# Tuning a helical minibinder against a DUF6869 protein

The starting design was a 93-residue helical minibinder, and its target was a DUF6869 domain-containing protein from Actinomycetes.

Target sequence: MDEVDDEWSEASVDQSGVCTWSRCDGPVLWGSMAEVASQYWNDSDYRRAKGVYGPAQEFVASLTRSGSPAAIDAIQALVDAAITDAELEFVGAGPLEDLVSHSGHASKFVDDVERRARQQPRFRQAVASMWLGAKVPEHVRARLAAFGAAPLGPESKPKRRK

Starting binder sequence: GTLEESIDKLADKFQEFFDDGELLLESSINELEELLEETVEHLDDVMAFKNRRYFNYNAADAKAEGDPDKAEEILADAMTTIIQQLKKELAKQ

Predicted starting complex, target first:
């Protein structure tokens, strides 16, 4: 329901770095993207198929869906706050893949993603866990494959047997 | 059950629903989600998450903009991809 009413929901970051998740039932605020990431990991549900989304997860998902310039900053903050290899891999397979593949913002962000992957082993680890769907432009898939991101799609179309 | 047995059940049931034009029925979606969950329980948490997330009726319906033929195509492509990846995971064992 709330996903269908996204016009009442808005993720924003102001000039001071204050993060606001505006919803019809009231805003949630964080003083920084680092605070968003801290709550995100404390509320982590990456292991649950139908786990509870907390407000930090909703905020990040809104940024990635919209392709906000702040989305990559949020993903960086998640990488910075991650403790385990599994958490780094989840950043790649979850929000980073959401930004690049599922939400269709690959061309907008590929330069920034590559730059961070070249400079930061931890960010590269997240990139390597991504699956890149067929909608990702081929040149972007090729560039990110150099960092370990794998293509995803059926090798052949499903066929009815009748 | 083994990972291989779970993949076979999932693939057989998907093919059955796809053949019969029943893939988009709520009962079919629920059964495939249950079988997929049983299958990914054999995997580590991140790999389970990766495979589980690709089968999502609401996401497919949104992308299809209410066109059932497009929604069926998106879900069928997704399930085919999942089964393909699960077989790759099986081969690593």
């Amino acid at each position: 329901m709330d996903e269908v009413d996204d016009e009442w929901s808005e993720a924003s970051v102001d000039q001071s770095g204050v993060c606001t998740w505006s919803r019809c039932d009231g805003p949630v605020l964080w003083g920084s993207m680092a605070e968003v990431a801290s709550q995100y990991w404390n509320d982590s549900d990456y292991r649950r198929a139908k786990g509870v989304y907390g407000p930090a997860q909703e905020f990040v998902a809104s940024l990635t869906r919209s392709g906000s310039p702040a989305a990559i900053d949020a993903i960086q903050a998640l990488v910075d706050a991650a403790i385990t290899d599994a958490e780094l891999e989840f950043v790649g397979a979850g929000p980073l893949e959401d930004l690049v593949s599922h939400s269709g913002h690959a061309s907008k962000f590929v330069d920034d993603v590559e730059r961070r992957a070249r400079q930061q082993p931890r960010f590269r680890q997240a990139v390597a866990s991504m699956w890149l769907g067929a909608k990702v432009p081929e040149h972007v898939r090729a560039r990110l494959a150099a960092f370990g991101a794998a293509p995803l799609g059926p090798e052949s179309k499903p066929k009815r047997r009748k | 059950g083994t990972l291989e047995e779970s993949i076979d059940k999932l693939a057989d049931k998907f093919q059955e629903f796809f053949d019969d034009g029943e893939l988009l029925l709520e009962s079919s979606i629920n059964e495939l989600e249950e079988l997929l969950e049983e299958t990914v329980e054999h995997l580590d948490d991140v790999m389970a998450f990766k495979n589980r997330r690709y089968f999502n009726y609401n996401a497919a319906d949104a992308k299809a903009e209410g066109d059932p033929d497009k929604a069926e195509e998106i879900l069928a492509d997704a399930m085919t991809t999942i089964i393909q990846q699960l077989k790759k995971e099986l081969a690593k064992q």

Binder helix 3 lay across the body of the target. Its V46 and F49 met a helical patch that included target A86, F90, A93 and G94, while its M47, K50 and N51 gathered around target W131. Binder helices 1 and 4 held the target's C-terminal tail, a loop from L152 onward that is rich in proline, lysine and arginine.

Every structure here was computed, and every verdict on binding came from assessing those modelled interfaces, not from measurement. Each mutant was made from the current lead, the best design up to that point, and compared with it.

## Q85E

Binder Q85, on helix 4, rested against target W131. Predicted binding after Q85E was greatly reduced, and the mutant could not be placed reliably on the target.

Glutamate has nearly the shape of glutamine but carries a negative charge, which can be costly beside a nonpolar surface. With no trustworthy structure, however, the cause remained open. The starting design stayed the lead.

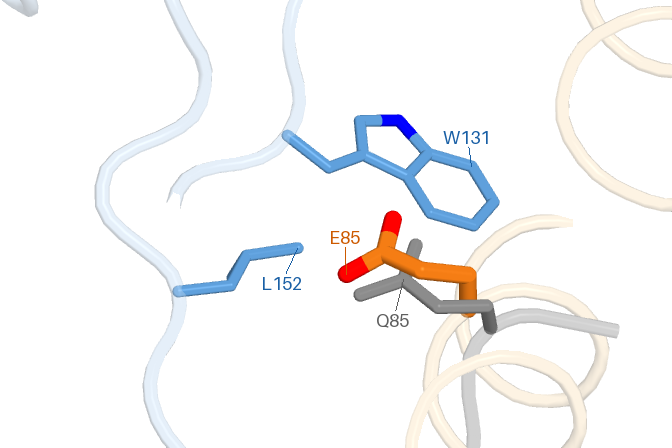
Binder Q85E near target W131 and L152, with the old side chain in gray, the new one in orange and target residues in blue. Dashes in these pictures mark polar contacts in a single prediction; only those that persist from model to model count as bonds in the text.

## R52H+A76I

Binder R52, on helix 3, touched target A49, and binder A76, on helix 4, touched target P158. With R52H+A76I, the binder was predicted to bind far worse.

No dependable complex emerged. Histidine lacks the reach and steady charge of arginine, and isoleucine might have crowded the tail, but the two effects could not be separated. Neither mutation was kept.

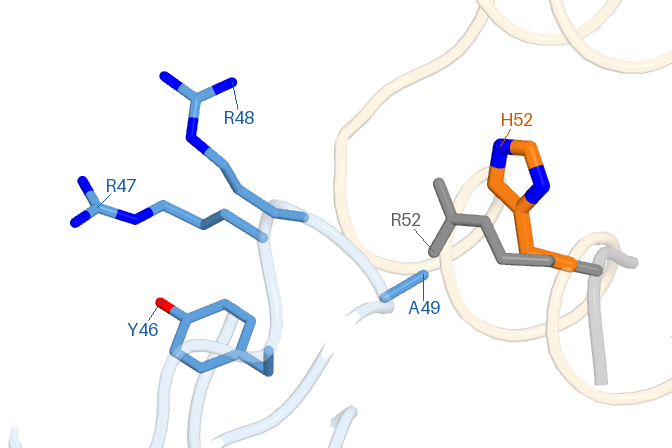
Binder R52H beside target Y46, R47, R48 and A49.

## E16K

Binder E16, on helix 1, had no lasting contact with the target. With E16K, the binder was expected to hold the target less firmly.

The new lysine only grazed target R161. Replacing an acid with a base probably made this helix less attractive to the positively charged tail, since charges act even without touching. E16 was retained.

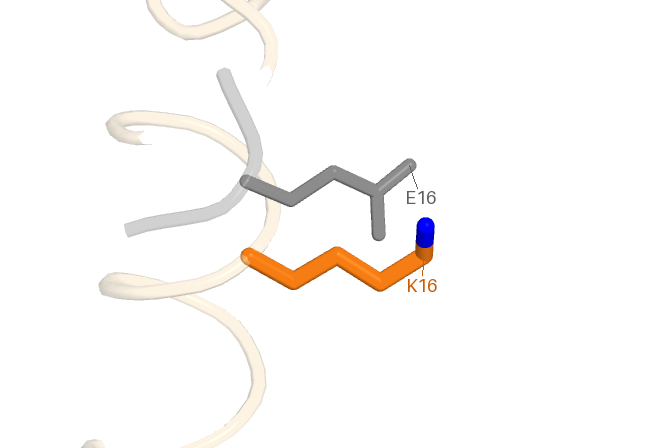
Binder E16K, with no target residue close enough to be drawn.

## D45N

Binder D45, on helix 3, lay against target R47. In the modelled complex, the D45N variant bound less favorably than the current lead.

Asparagine still touched R47, and binder D77 gained a close contact with target K157. Because asparagine keeps the size of aspartate but not its charge, the likely cost was weaker attraction to the arginine. The mutation was dropped.

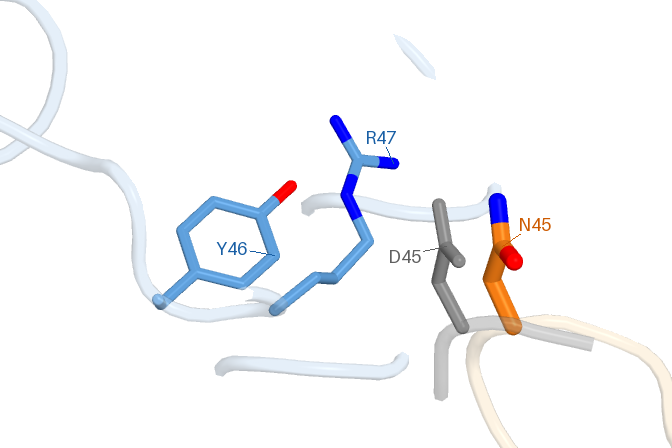
Binder D45N beside target Y46 and R47.

## F18L

Binder F18, on helix 1, nestled against target P158, K159 and R160, and also joined R160 through a backbone hydrogen bond. Computed binding after F18L was sharply reduced.

The mutant had no reliable bound position. Leucine is hydrophobic too, but it probably could not replace the broad, flat ring on which the tail had rested. F18 stayed.

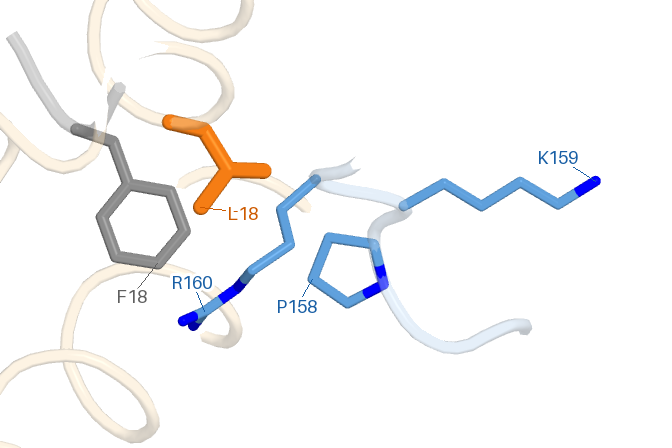
Binder F18L with target P158, K159 and R160.

## R52K

Binder R52 contacted target A49, in a loop that follows target R47. As for R52K, the binder ended up with weaker predicted binding.

Lysine preserved the positive charge but made no persistent contact with the target. This suggested that the position relied on the length and flat end group of arginine, and that charge alone was not enough. The lead did not change.

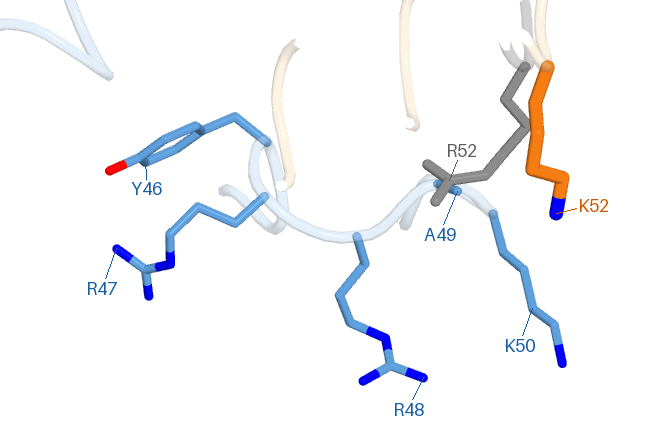
Binder R52K beside the target segment from Y46 to K50.

## G1M

Binder G1, at the N-terminus, made no regular contact with the target. With G1M, the binder was predicted to hold the target more firmly.

Methionine stayed off the interface too. Elsewhere, binder V46 gained contact with target F90, and binder K50 settled against target S129 with a further hydrogen bond. Helix 3 thus seemed better seated, though the contacts did not explain how so distant a mutation could do that. The G1M mutant became the current lead.

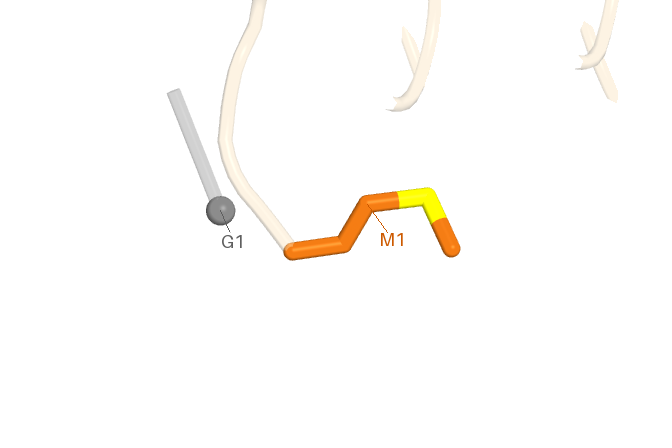
Binder G1M, with no target residue near enough to appear.

## F18E

The ring of binder F18 supported the target tail from P158 to R160. In the modelled complex, the F18E variant bound far less favorably than the current lead.

Glutamate formed a salt bridge with target R160, which also picked up contacts with binder A76 and T80. However, the packing of the ring was gone, and binder Q15 and D19 lost their hydrogen bonds to the backbone of target K159 and R161. Together with F18L, this implied that the aromatic ring positioned the tail for its neighbors. The mutation was discarded.

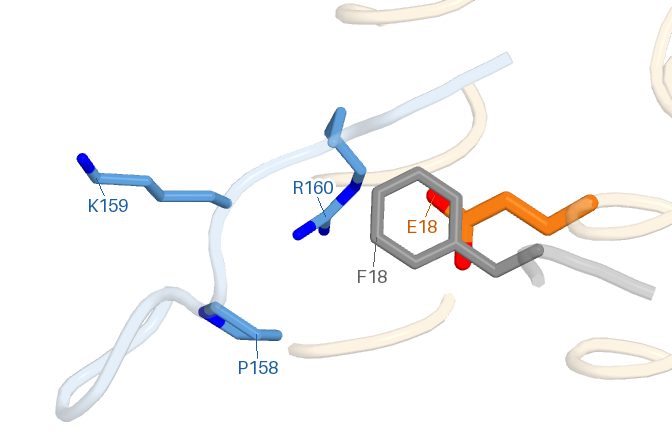
Binder F18E with target P158, K159 and R160.

## F49R

Binder F49, on helix 3, covered target F90, A93 and G94. Predicted binding after F49R fell steeply.

Arginine kept only the contact with F90. Binder V46 also lost target A86, and binder K50 lost target S129. The small alanine and glycine leave a shallow nonpolar surface that probably suits a flat ring much better than a flexible, charged chain. F49 was kept.

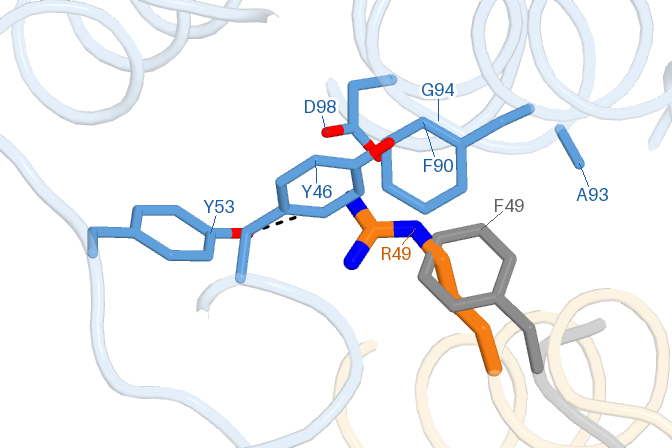
Binder F49R among target Y46, Y53, F90, A93, G94 and D98.

## Q85E with M1 in place

In the current lead, binder Q85 touched both W131 and L152 of the target. As for Q85E in this background, the binder was predicted to bind about as well as before.

Glutamate kept the same partners, while binder D19 gained contact with target K162 and binder D20 formed a salt bridge to it. The same mutation had fared very poorly in the starting design, so its effect apparently depended on context, in a way the contacts did not explain. The lead stayed as it was.

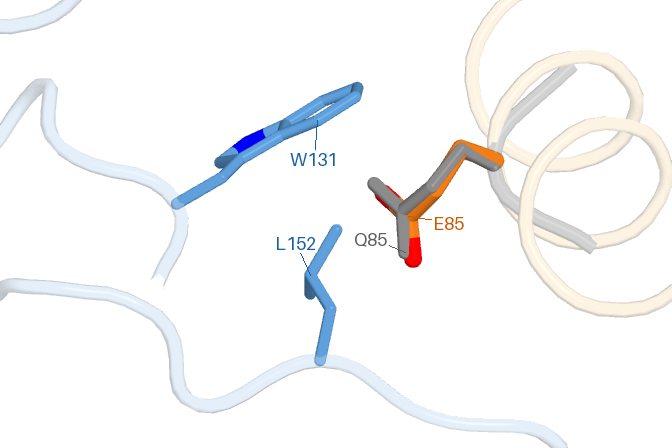
Binder Q85E next to target W131 and L152.

## D19F+Y57H

Binder D19, on helix 1, lay against target R161, forming a salt bridge with it and a hydrogen bond to its backbone. Binder Y57, on helix 3, hydrogen-bonded to target D98 and touched target H102. With D19F+Y57H, the binder was expected to hold the target about as firmly.

Histidine reproduced the contacts of the tyrosine. Phenylalanine leaned on R161 without the polar bonds, and binder Q15 lost its hydrogen bond to target K159. A ring against arginine may have offset those losses, or H57 may have compensated. Neither mutation was carried forward.

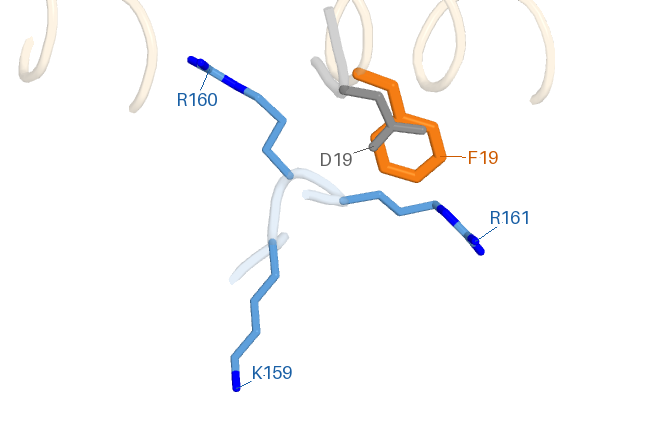
Binder D19F with target K159, R160 and R161.

## F49L+D77E

Binder F49 spanned target F90, A93 and G94. Binder D77, on helix 4, touched target P154 and K157 and formed a salt bridge with the lysine. In the modelled complex, the F49L+D77E variant bound less favorably than the current lead.

Leucine no longer reached G94, and glutamate gave up K157 to lie against P154 and P158. Binder A76 gained target P158, but binder V46 lost target A86 and binder K50 lost a hydrogen bond to target S129. The last two losses echoed F49R, hinting that the ring helped seat helix 3, although the broken salt bridge could also have been responsible. Both mutations were dropped.

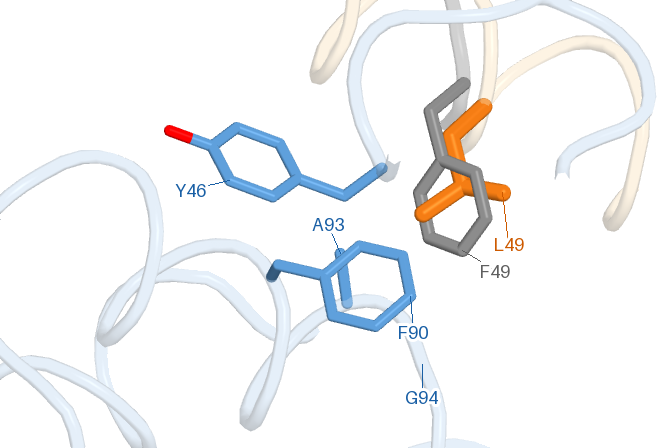
Binder F49L with target Y46, F90, A93 and G94.

## N51F

Binder N51, on helix 3, sat against target W131. Computed binding after N51F was improved.

Phenylalanine met the same tryptophan, and its ring probably gave that large aromatic surface a better partner than a small polar amide had. Binder F49 gained contact with target R47, while binder Q85 lost contact with W131. The mutant, carrying G1M+N51F, became the current lead.

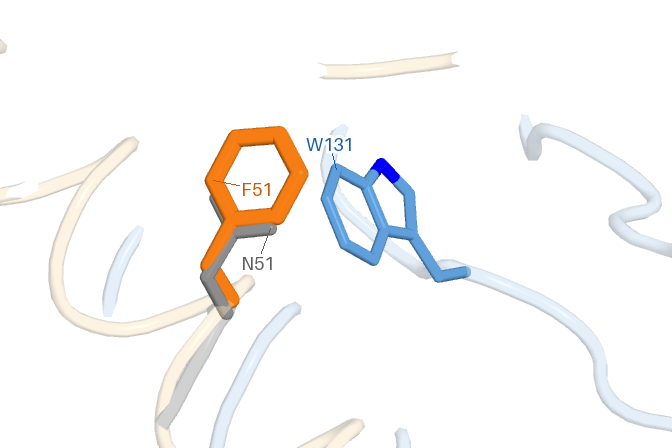
Binder N51F against target W131.

## K50D

Binder K50, on helix 3, ran along target A93, S129 and W131 and hydrogen-bonded to S129, including its backbone. As for K50D, the binder ended up with far worse predicted binding.

No credible bound arrangement was found. Aspartate is probably too short to copy the packing of lysine, cannot donate its hydrogen bonds, and would bring negative charge near target E97. K50 was retained.

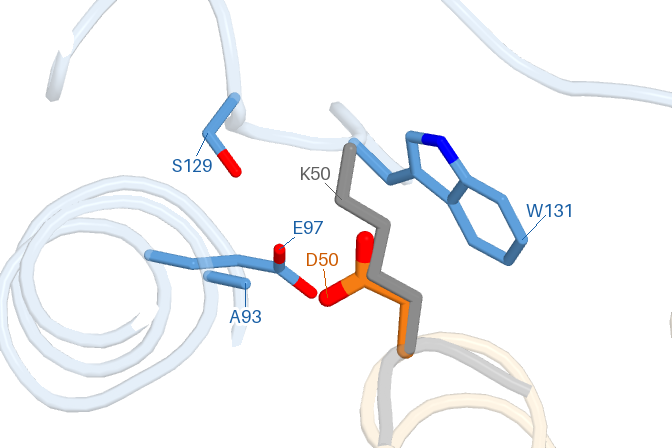
Binder K50D laid onto the earlier design's pose, with target A93, E97, S129 and W131.

## D45E+Q85E

In the current lead, binder D45 only brushed target R47 and F90, and binder Q85 rested on target L152. With D45E+Q85E, the binder was predicted to hold the target more firmly.

E45 formed a salt bridge with R47 and lay against F90, while E85 kept the contact with L152. A longer acid reaching the arginine was a plausible explanation, consistent with the cost of removing the charge in D45N. D45E was never tested alone, though, so the gain belonged to the pair. Both mutations were kept.

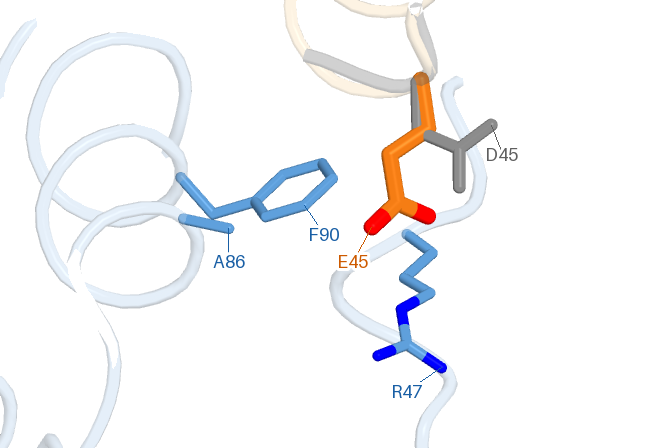
Binder D45E with target R47, A86 and F90.

## The final design

The best design overall carried G1M+D45E+N51F+Q85E. It was predicted to bind far better than the starting design, and its interface was modelled with confidence.

Final binder sequence: MTLEESIDKLADKFQEFFDDGELLLESSINELEELLEETVEHLDEVMAFKFRRYFNYNAADAKAEGDPDKAEEILADAMTTIIQELKKELAKQ

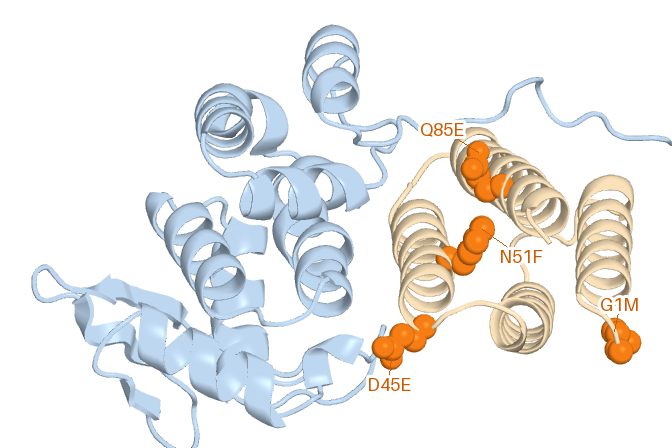
The whole final complex, with the target in pale blue, the binder in pale orange and the side chains that differ from the start as orange spheres.

## What this target wants from a binder

On the body of the target, the predictions favored aromatic rings on binder helix 3: F49 over target F90, A93 and G94, and F51 against target W131. Between them, binder K50 supplied a long chain that could hydrogen-bond to target S129. Arginine was preferred at binder position 52, beside target A49, and an acid at position 45, facing target R47.

Along the target tail, the predictions favored binder F18 as a platform for P158 to R160, with acidic residues around it. In the final model, binder D19, D20, E72, E73 and D77 paired with the tail's lysines and arginines, although D19 could be replaced when Y57H accompanied it. Binder M1 helped for no evident reason, and the value of E85 depended on the rest of the design.

The predictions argued against shrinking or charging the binder's rings at 18 and 49, making position 50 a short acid, neutralizing position 45, or adding positive charge at position 16 near the basic tail. Even a new salt bridge, as in F18E, did not make up for a lost aromatic anchor.